Researcher: A phenylalanine on a loop of the target, the selenium-dependent hydroxylase accessory protein YqeC from Bacillota, lies against two helices of an 86-residue minibinder.

The target is: MEFSKALGVTPGITALIGSGGKTSLQNRLAAELRARGWVILCTTTHIMPPPGLRTLQNASAGEVRRVLETDGAVCVGELGDDGRLHPPVLPIAELVPLADYLIIEADGSKRLPLKAHESFEPVIPPGTARTVCVVGLTGLGRLIAEAVHRPELFAALAHCGADEPATPERVARVLNAEALADIYYLNQADVAGEGAARALAALLERPALWGSIQKGEITC

The starting binder is: QQLLSPREQRRQRTYVFKQWKLYKKGKVSKEKMLELLKEYEEQVRYLIEEAEEAAEDGDEDDKDAASAYRQYLKQVKQMIKEVESQ

This is the structural model for those sequences.
Amino acid sequence: MEFSKALGVTPGITALIGSGGKTSLQNRLAAELRARGWVILCTTTHIMPPPGLRTLQNASAGEVRRVLETDGAVCVGELGDDGRLHPPVLPIAELVPLADYLIIEADGSKRLPLKAHESFEPVIPPGTARTVCVVGLTGLGRLIAEAVHRPELFAALAHCGADEPATPERVARVLNAEALADIYYLNQADVAGEGAARALAALLERPALWGSIQKGEITC
Amino acid sequence: QQLLSPREQRRQRTYVFKQWKLYKKGKVSKEKMLELLKEYEEQVRYLIEEAEEAAEDGDEDDKDAASAYRQYLKQVKQMIKEVESQ
């Protein structure tokens, strides 16, 4: 089953938020979607550069179009001194007409499996058609203080302390309270167990799928 | 209060851009579209302030967020000008 179809990805901007596998999902979606049209990958924060695609820095619209004609997909952004990819100089609004799909990582997670969001997060571009929240199942059962980006916010939304575990109930309480996405993808079910994935999914107020991005697995 | 919660922000953004599509098809009045865009502009301005305050405390993601919201403000202002010119 294709991730793009299961997650309801349509032409236009798709924002990936949350934690625990956003970059891997971005790359998976690009690989699937380039069979159907031109794909641009970028970010509104700073992330690790995607492997396996050309990354255009300081790009013009013409340069982006040329690479799309050759490769079908391209990453656009600026490499910083820290080796991270930052938002492109070319505004996202100018990238939209160049491709059929824009897959944007719109959230930082400090590479932790779970997170909560500040008032200015996630950084969603205007006109975004679809928002997918990735949840790292490897965070379940771990202490909030250790497994969660912005652990104090998470604990407050979950009505518990940061020195307590991130149970499925607490994770669901945070995700339902934030309500930031059209659909959830619960990643790393192969490591965390399908029972835990199912338990969390059953508590969510919006659609959720689970599986392994790395293994190409999707269950609902 | 002035800044909507993230949940309310998502609801506003979703509604505004649904109405924008209908406006481009002639199904939303100029006056209604301007009202929605100006309300959205105000929220983007608050998001810039919040992100800039957070960035003063040193997180690089927060600095990138502020920059991104400034680009979004420019886009919304262009949409407002487009509607005003109709």
């Amino acid at each position: 089953m294709e991730f793009s179809k299961a997650l309801g990805v349509t032409p236009g901007i798709t924002a990936l938020i949350g934690s625990g596998g956003k970059t891997s999902l971005q790359n998976r979606l690009a690989a699937e979607l380039r069979a159907r049209g031109w794909v641009i990958l970028c970010t509104t924060t700073h992330i690790m550069p995607p492997p396996g695609l050309r990354t255009l820095q300081n790009a013009s619209a013409g340069e982006v179009r040329r690479v799309l004609e050759t490769d079908g997909a391209v990453c656009v952004g600026e490499l910083g001194d820290d080796g991270r990819l930052h938002p492109p100089v070319l505004p996202i609004a100018e990238l939209v007409p160049l491709a059929d799909y824009l897959i944007i990582e719109a959230d930082g997670s400090k590479r932790l499996p779970l997170k909560a969001h500040e008032s200015f997060e996630p950084v969603i571009p205007p006109g975004t058609a679809r928002t997918v929240c990735v949840v790292g199942l490897t965070g379940l059962g771990r202490l909030i203080a250790e497994a969660v980006h912005r652990p104090e916010l998470f604990a407050a939304l979950a009505h518990c302390g940061a020195d307590e575990p991130a149970t499925p109930e607490r994770v669901a309480r945070v995700l339902n309270a934030e309500a930031l996405a059209d659909i959830y993808y619960l990643n790393q079910a192969d490591v965390a167990g399908e029972g835990a994935a199912r338990a969390l999914a059953a508590l969510l107020e919006r659609p959720a799928l689970w599986g392994s991005i790395q293994k190409g697995e999707i269950t609902c | 209060q002035q800044l909507l919660s993230p949940r309310e922000q998502r609801r506003q953004r979703t509604y505004v851009f649904k109405q924008w599509k209908l406006y481009k098809k002639g199904k939303v009045s100029k006056e209604k579209m301007l009202e929605l865009l100006k309300e959205y502009e105000e929220q983007v301005r608050y998001l810039i302030e919040e992100a800039e305050e957070a960035a003063e405390d040193g997180d690089e993601d927060d600095k990138d967020a502020a920059s991104a919201y400034r680009q979004y403000l420019k886009q919304v202002k262009q949409m407002i000008k487009e509607v005003e010119s109709q």

Modeller: All structures and binding effects here are computed and would need experimental confirmation. Each variant carries mutations in the binder and is compared with the template, the best design so far.

Researcher: Tell me what isoleucine in place of Ala68 does to affinity for the target.

Modeller: Raises it, by prediction, making this the template. On helix 3, alanine only grazes target Thr44 and Val123. Isoleucine rests against both and reaches Pro87, probably filling a largely nonpolar gap.

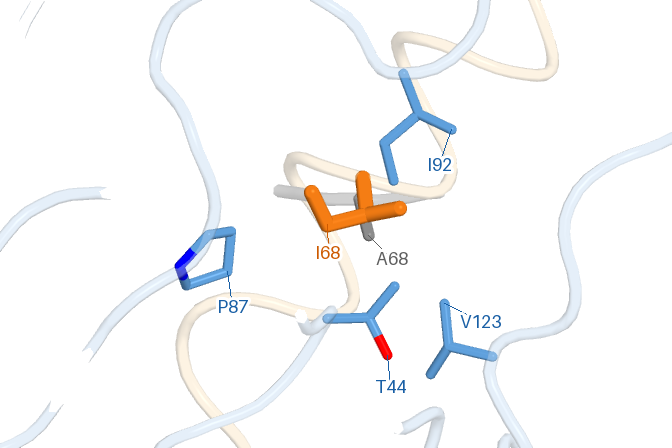
Isoleucine (orange) in place of Ala68 (gray), with target Thr44, Pro87 and Val123 (blue). Dashes in these pictures mark polar contacts in a single prediction; the discussion ignores those that don't recur across predictions.

Researcher: Help me understand how alanine in place of Pro6 and glutamate in place of Ala51 affect recognition.

Modeller: Predicted recognition suffers badly. In the template, Pro6 meets target Leu180, and Ala51 meets that loop phenylalanine, Phe120. A charge beside the ring may be costly, but the variant cannot be placed reliably, so the cause is uncertain.

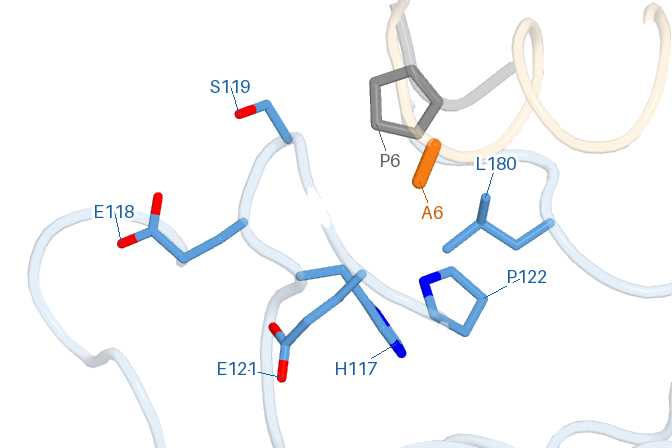
Alanine in place of Pro6, overlaid on the template's pose, with target Ser119 and Leu180.

Researcher: Is binding preserved, improved or reduced with histidine in place of Phe17 and tryptophan in place of Tyr40?

Modeller: Greatly reduced, in the model. Phe17, on helix 1, covers target Pro126 and Gly127. Histidine keeps only Gly127, while tryptophan leans more on Pro126 than tyrosine does. Either the more polar ring or the added bulk could be responsible.

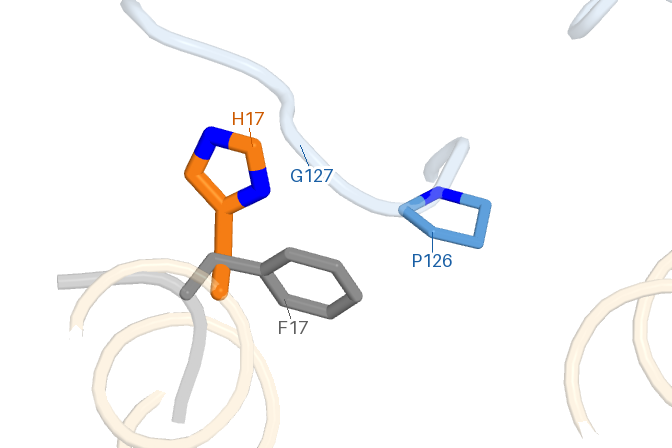
Histidine in place of Phe17, with target Pro126 and Gly127.

Researcher: What do tyrosine in place of Asp64 and methionine in place of Ile68 do to affinity?

Modeller: They leave predicted affinity about unchanged, so the template stays. Tyrosine hydrogen-bonds to target His86 instead of His46, and methionine extends to target Ile92. Binder Asp61 loses its salt bridge to target Arg84, so gains and losses may cancel.

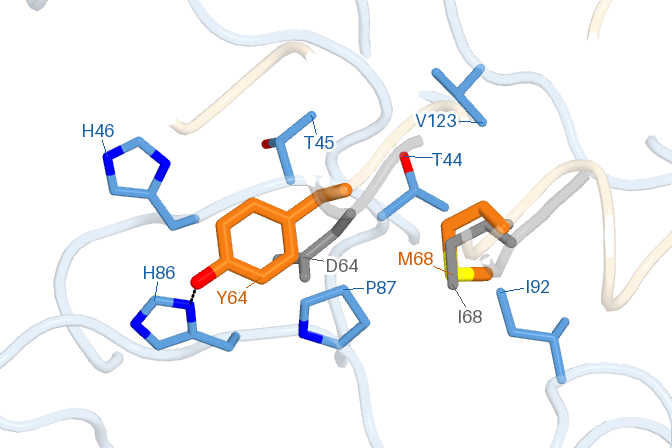
Tyrosine and methionine in place of Asp64 and Ile68, with target His46, His86 and Ile92.

Researcher: How is recognition affected by phenylalanine in place of Leu47 and serine in place of Ala54?

Modeller: It is predicted to suffer severely, although both helix 2 residues touch target Phe120. Binder Glu50 loses its hydrogen bond to target Ser119. The larger side chain may crowd this loop, or serine's hydroxyl may suit the ring poorly.

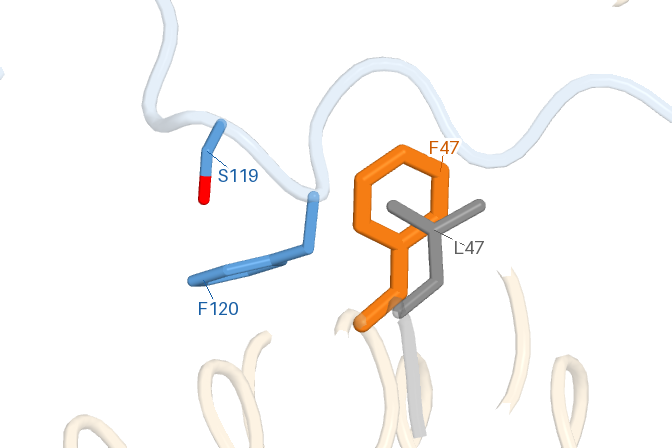
Phenylalanine in place of Leu47, with target Ser119 and Phe120.

Researcher: How does binding fare with isoleucine in place of Arg10 and glycine in place of Asp61?

Modeller: Modelled binding is reduced. Arg10 pairs with target Asp182 and hydrogen-bonds to the Leu180 backbone, whereas isoleucine just touches Ile124. In the binder's loop, glycine gives up hydrogen bonds to target Thr45 and His46 and salt bridges to Arg84 and Lys110. Either loss could matter.

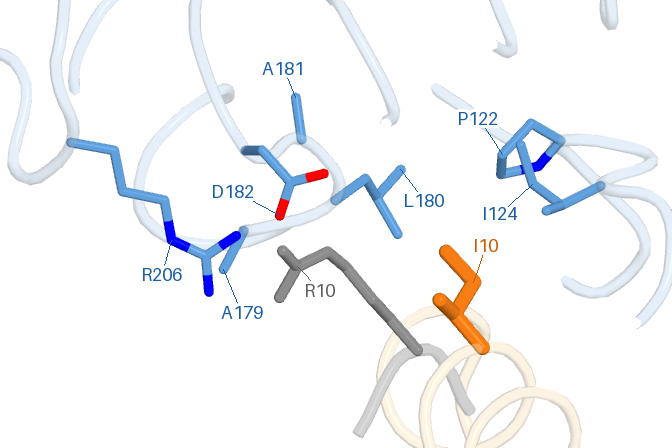
Isoleucine in place of Arg10, with target Ile124, Leu180 and Asp182.

Researcher: Tell me what leucine, arginine, isoleucine and alanine in place of Arg10, Asp61, Asp62 and Tyr72, respectively, do to affinity.

Modeller: They lower computed affinity sharply. Salt bridges to target Asp182, Arg84, Lys110 and Arg150 disappear, and alanine cannot span target Val123 through Pro126 as tyrosine does. The share of each mutation is unknown.

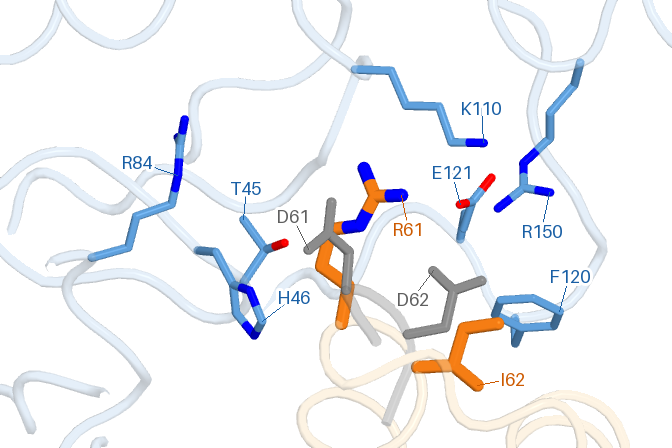
Arginine and isoleucine in place of Asp61 and Asp62, with target Arg84, Lys110 and Arg150.

Researcher: I wonder how proline in place of Ser5 and phenylalanine in place of Tyr72 affect recognition.

Modeller: Predicted recognition improves, and both enter the template. Phenylalanine still covers target Val123 through Pro126 but drops the hydrogen bond to Val123's backbone, suggesting that the ring is what counts. Position 5 has no lasting target contact either way, though proline might stiffen its loop, so neither earns sole credit.

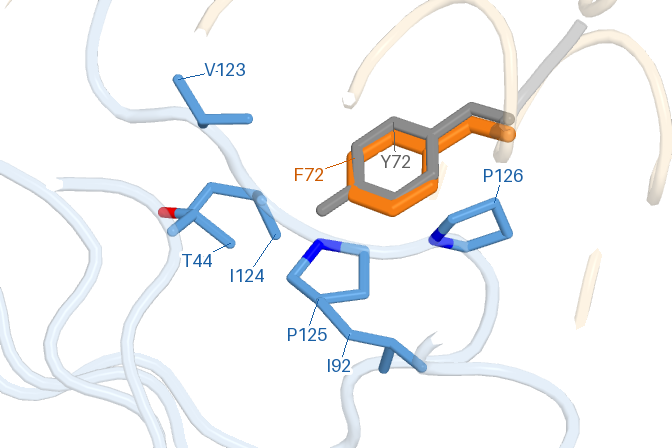
Phenylalanine in place of Tyr72, with target Val123 through Pro126.

Researcher: Is binding preserved, improved or reduced with leucine in place of Phe17?

Modeller: Greatly reduced, by prediction, and no dependable bound arrangement emerges. Leucine is also hydrophobic, so this lone mutation suggests that target Pro126 and Gly127 prefer phenylalanine's broad, flat face.

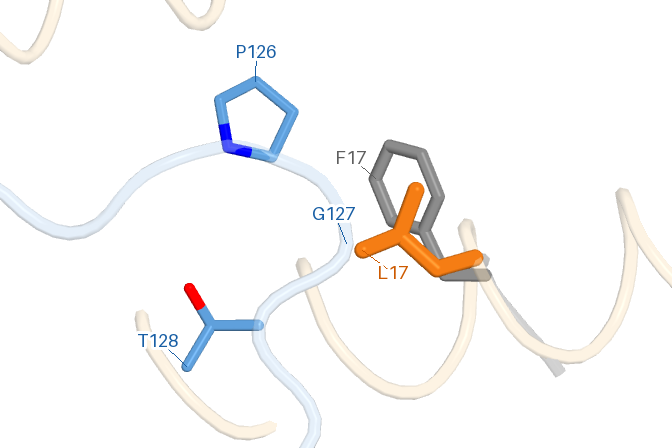
Leucine in place of Phe17, overlaid on the template's pose, with target Pro126 and Gly127.

Researcher: What happens to affinity with glutamate, glycine, alanine and glutamine in place of Asp59, Asp61, Asp62 and Phe72?

Modeller: It is expected to fall. Glutamate takes over Asp62's pairing with target Arg150, but the bridges to target Arg84 and Lys110 vanish. Polar glutamine retains only Pro126 from the target's nonpolar strip, another plausible cost.

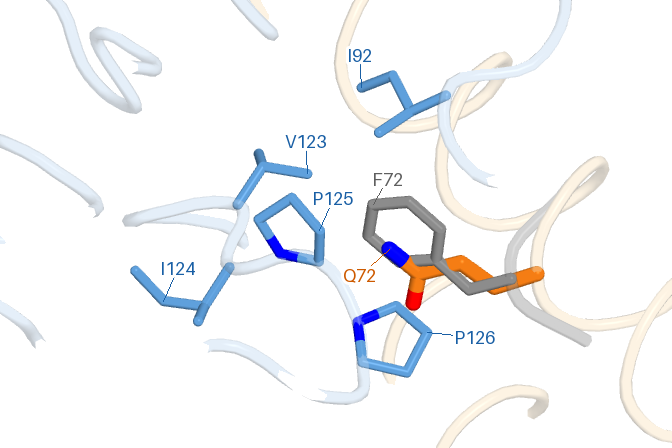
Glutamine in place of Phe72, with target Val123 through Pro126.

Researcher: How do alanine in place of Asp62 and glutamate in place of Asp64 affect recognition?

Modeller: It looks essentially the same in the model, and neither is kept. Alanine stays against target Phe120, while binder Asp59 switches from target Lys110 to Arg150, perhaps compensating for Asp62's lost bridge. The longer glutamate hydrogen-bonds to target His86 as well as His46.

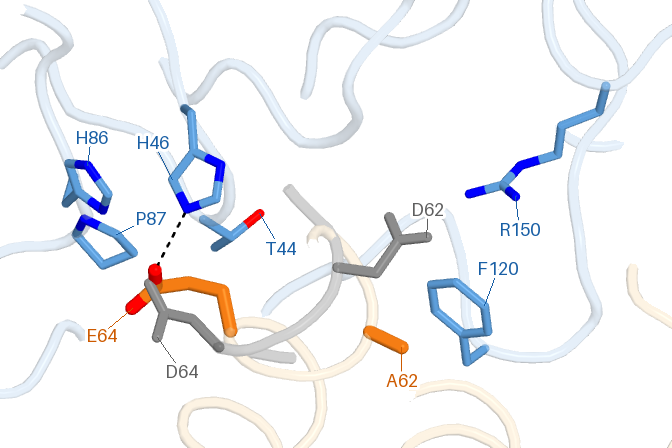
Alanine and glutamate in place of Asp62 and Asp64, with target His46, His86 and Phe120.

Researcher: Where does binding stand with leucine in place of Tyr69?

Modeller: Predicted binding is reduced. From helix 3, tyrosine lies against target Phe120 and Val123 and hydrogen-bonds to the backbone of Phe120 and Pro122. Leucine keeps only Val123, so ring and hydroxyl together seem to suit this loop.

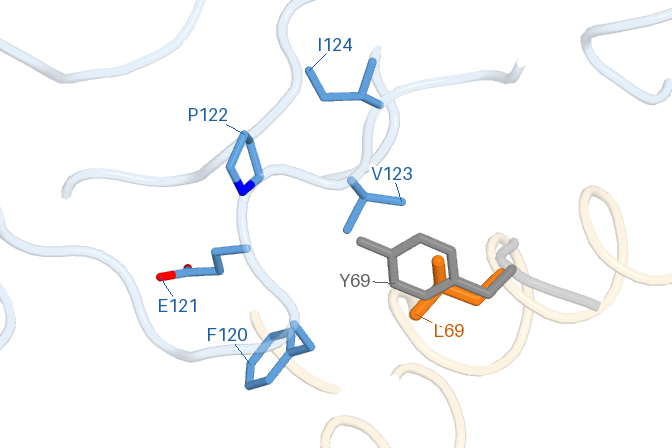
Leucine in place of Tyr69, with target Phe120, Pro122 and Val123.

Researcher: Tell me what valine, glutamine and two isoleucines in place of Arg10, Ala51, Asp62 and Ala65 do to affinity.

Modeller: They lower modelled affinity. Valine touches target Ile124 but forfeits arginine's links to Asp182 and the Ala179 backbone. The other three stay against target Phe120, possibly crowding it, and position 62 loses its bridge to target Arg150.

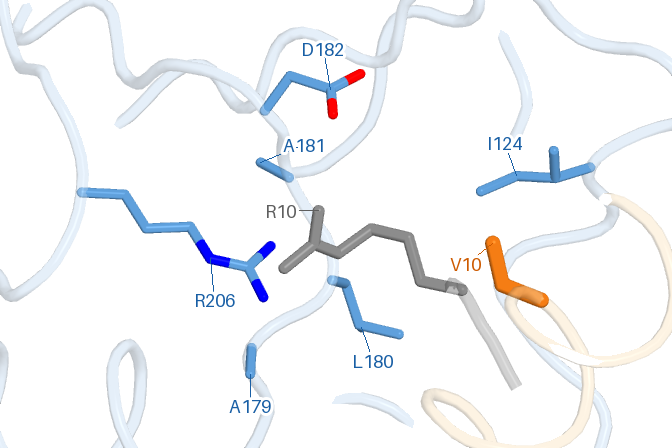
Valine in place of Arg10, with target Ile124, Ala179 and Asp182.

Researcher: Help me understand recognition with leucine, glutamine, glutamate and alanine in place of Gln12, Thr14, Asp59 and Asp62.

Modeller: Predicted recognition improves, and all four join the template. Gln14 gains a hydrogen bond to target Asp182, while position 12 still makes no steady contact. Glu59 trades target Lys110 for Arg150 and Phe120, and Ala62 removes a negative charge near target Glu121. Those two mutations also occur in an earlier, poorer variant, so the gain belongs to the set.

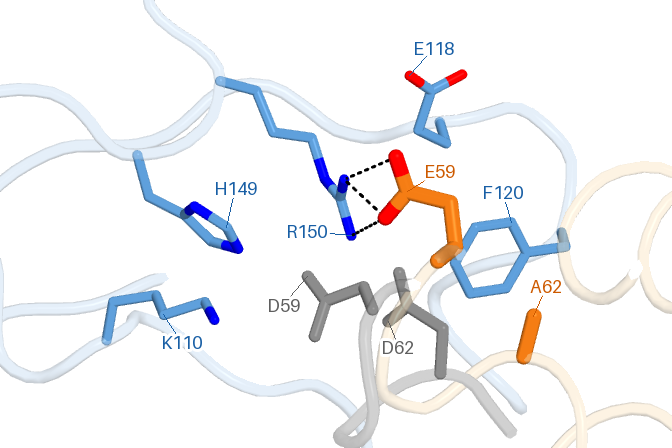
Glutamate and alanine in place of Asp59 and Asp62, with target Lys110, Phe120 and Arg150.

Researcher: Is binding preserved, improved or reduced with leucine, alanine, aspartate and methionine in place of Tyr46, Glu50, Glu60 and Ile68?

Modeller: Roughly preserved, as computed, so the template stands. Alanine loses the hydrogen bond to target Ser119, and the shorter aspartate loses bridges to target Arg84 and Lys110. Methionine again reaches target Ile92, perhaps offsetting this. Binder position 46 has no stable target contact before or after.

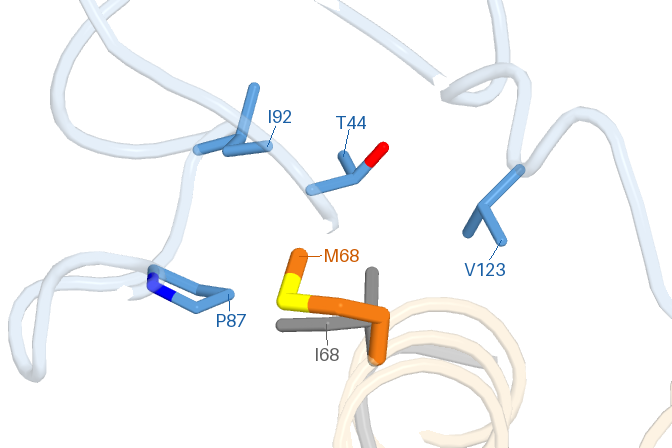
Methionine in place of Ile68, with target Pro87, Ile92 and Val123.

Researcher: What does valine in place of Ala62 do to affinity?

Modeller: Lowers it, by prediction. Both touch target Phe120, but binder Glu60 loses its bridge to target Lys110, and binder Asp61 swaps a hydrogen bond to target Thr45 for a bridge to Arg150. The branched side chain may displace the binder's loop.

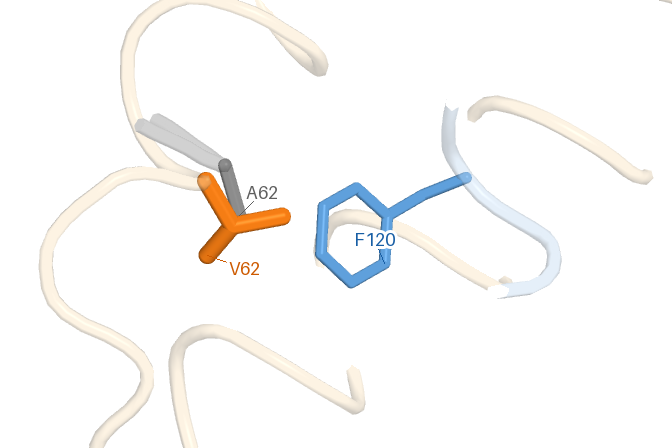
Valine in place of Ala62, with target Phe120.

Researcher: Which design is best overall?

Modeller: The template carrying Pro5, Leu12, Gln14, Glu59, Ala62, Ile68 and Phe72 is predicted to bind far better than the start, with a confidently modelled interface.

Its sequence is: QQLLPPREQRRLRQYVFKQWKLYKKGKVSKEKMLELLKEYEEQVRYLIEEAEEAAEDGEEDAKDAASIYRQFLKQVKQMIKEVESQ

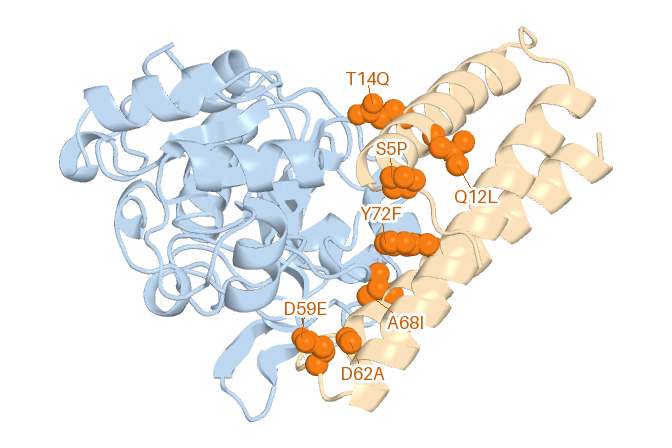
The final complex, with the target pale blue, the binder pale orange and mutated side chains as orange spheres.

Researcher: What does this target want from a binder?

Modeller: The predictions favor nonpolar cover for its loops: binder Ile68 against target Pro87 and Val123, Phe72 along target Val123 through Pro126, and Phe17 over target Pro126 and Gly127. Around target Phe120, they favor binder Tyr69, with its backbone hydrogen bonds, and a small alanine at 62, probably also at 51, 54 and 65.

On the less certain evidence of combined mutations, they favor polar partners too: binder Arg10 and Gln14 for target Asp182, and an acidic binder loop at 59 to 61 for target Arg84, Lys110 and Arg150. They argue against leucine at binder positions 17 or 69, nonpolar replacements for Arg10, and extra bulk at the alanines surrounding target Phe120.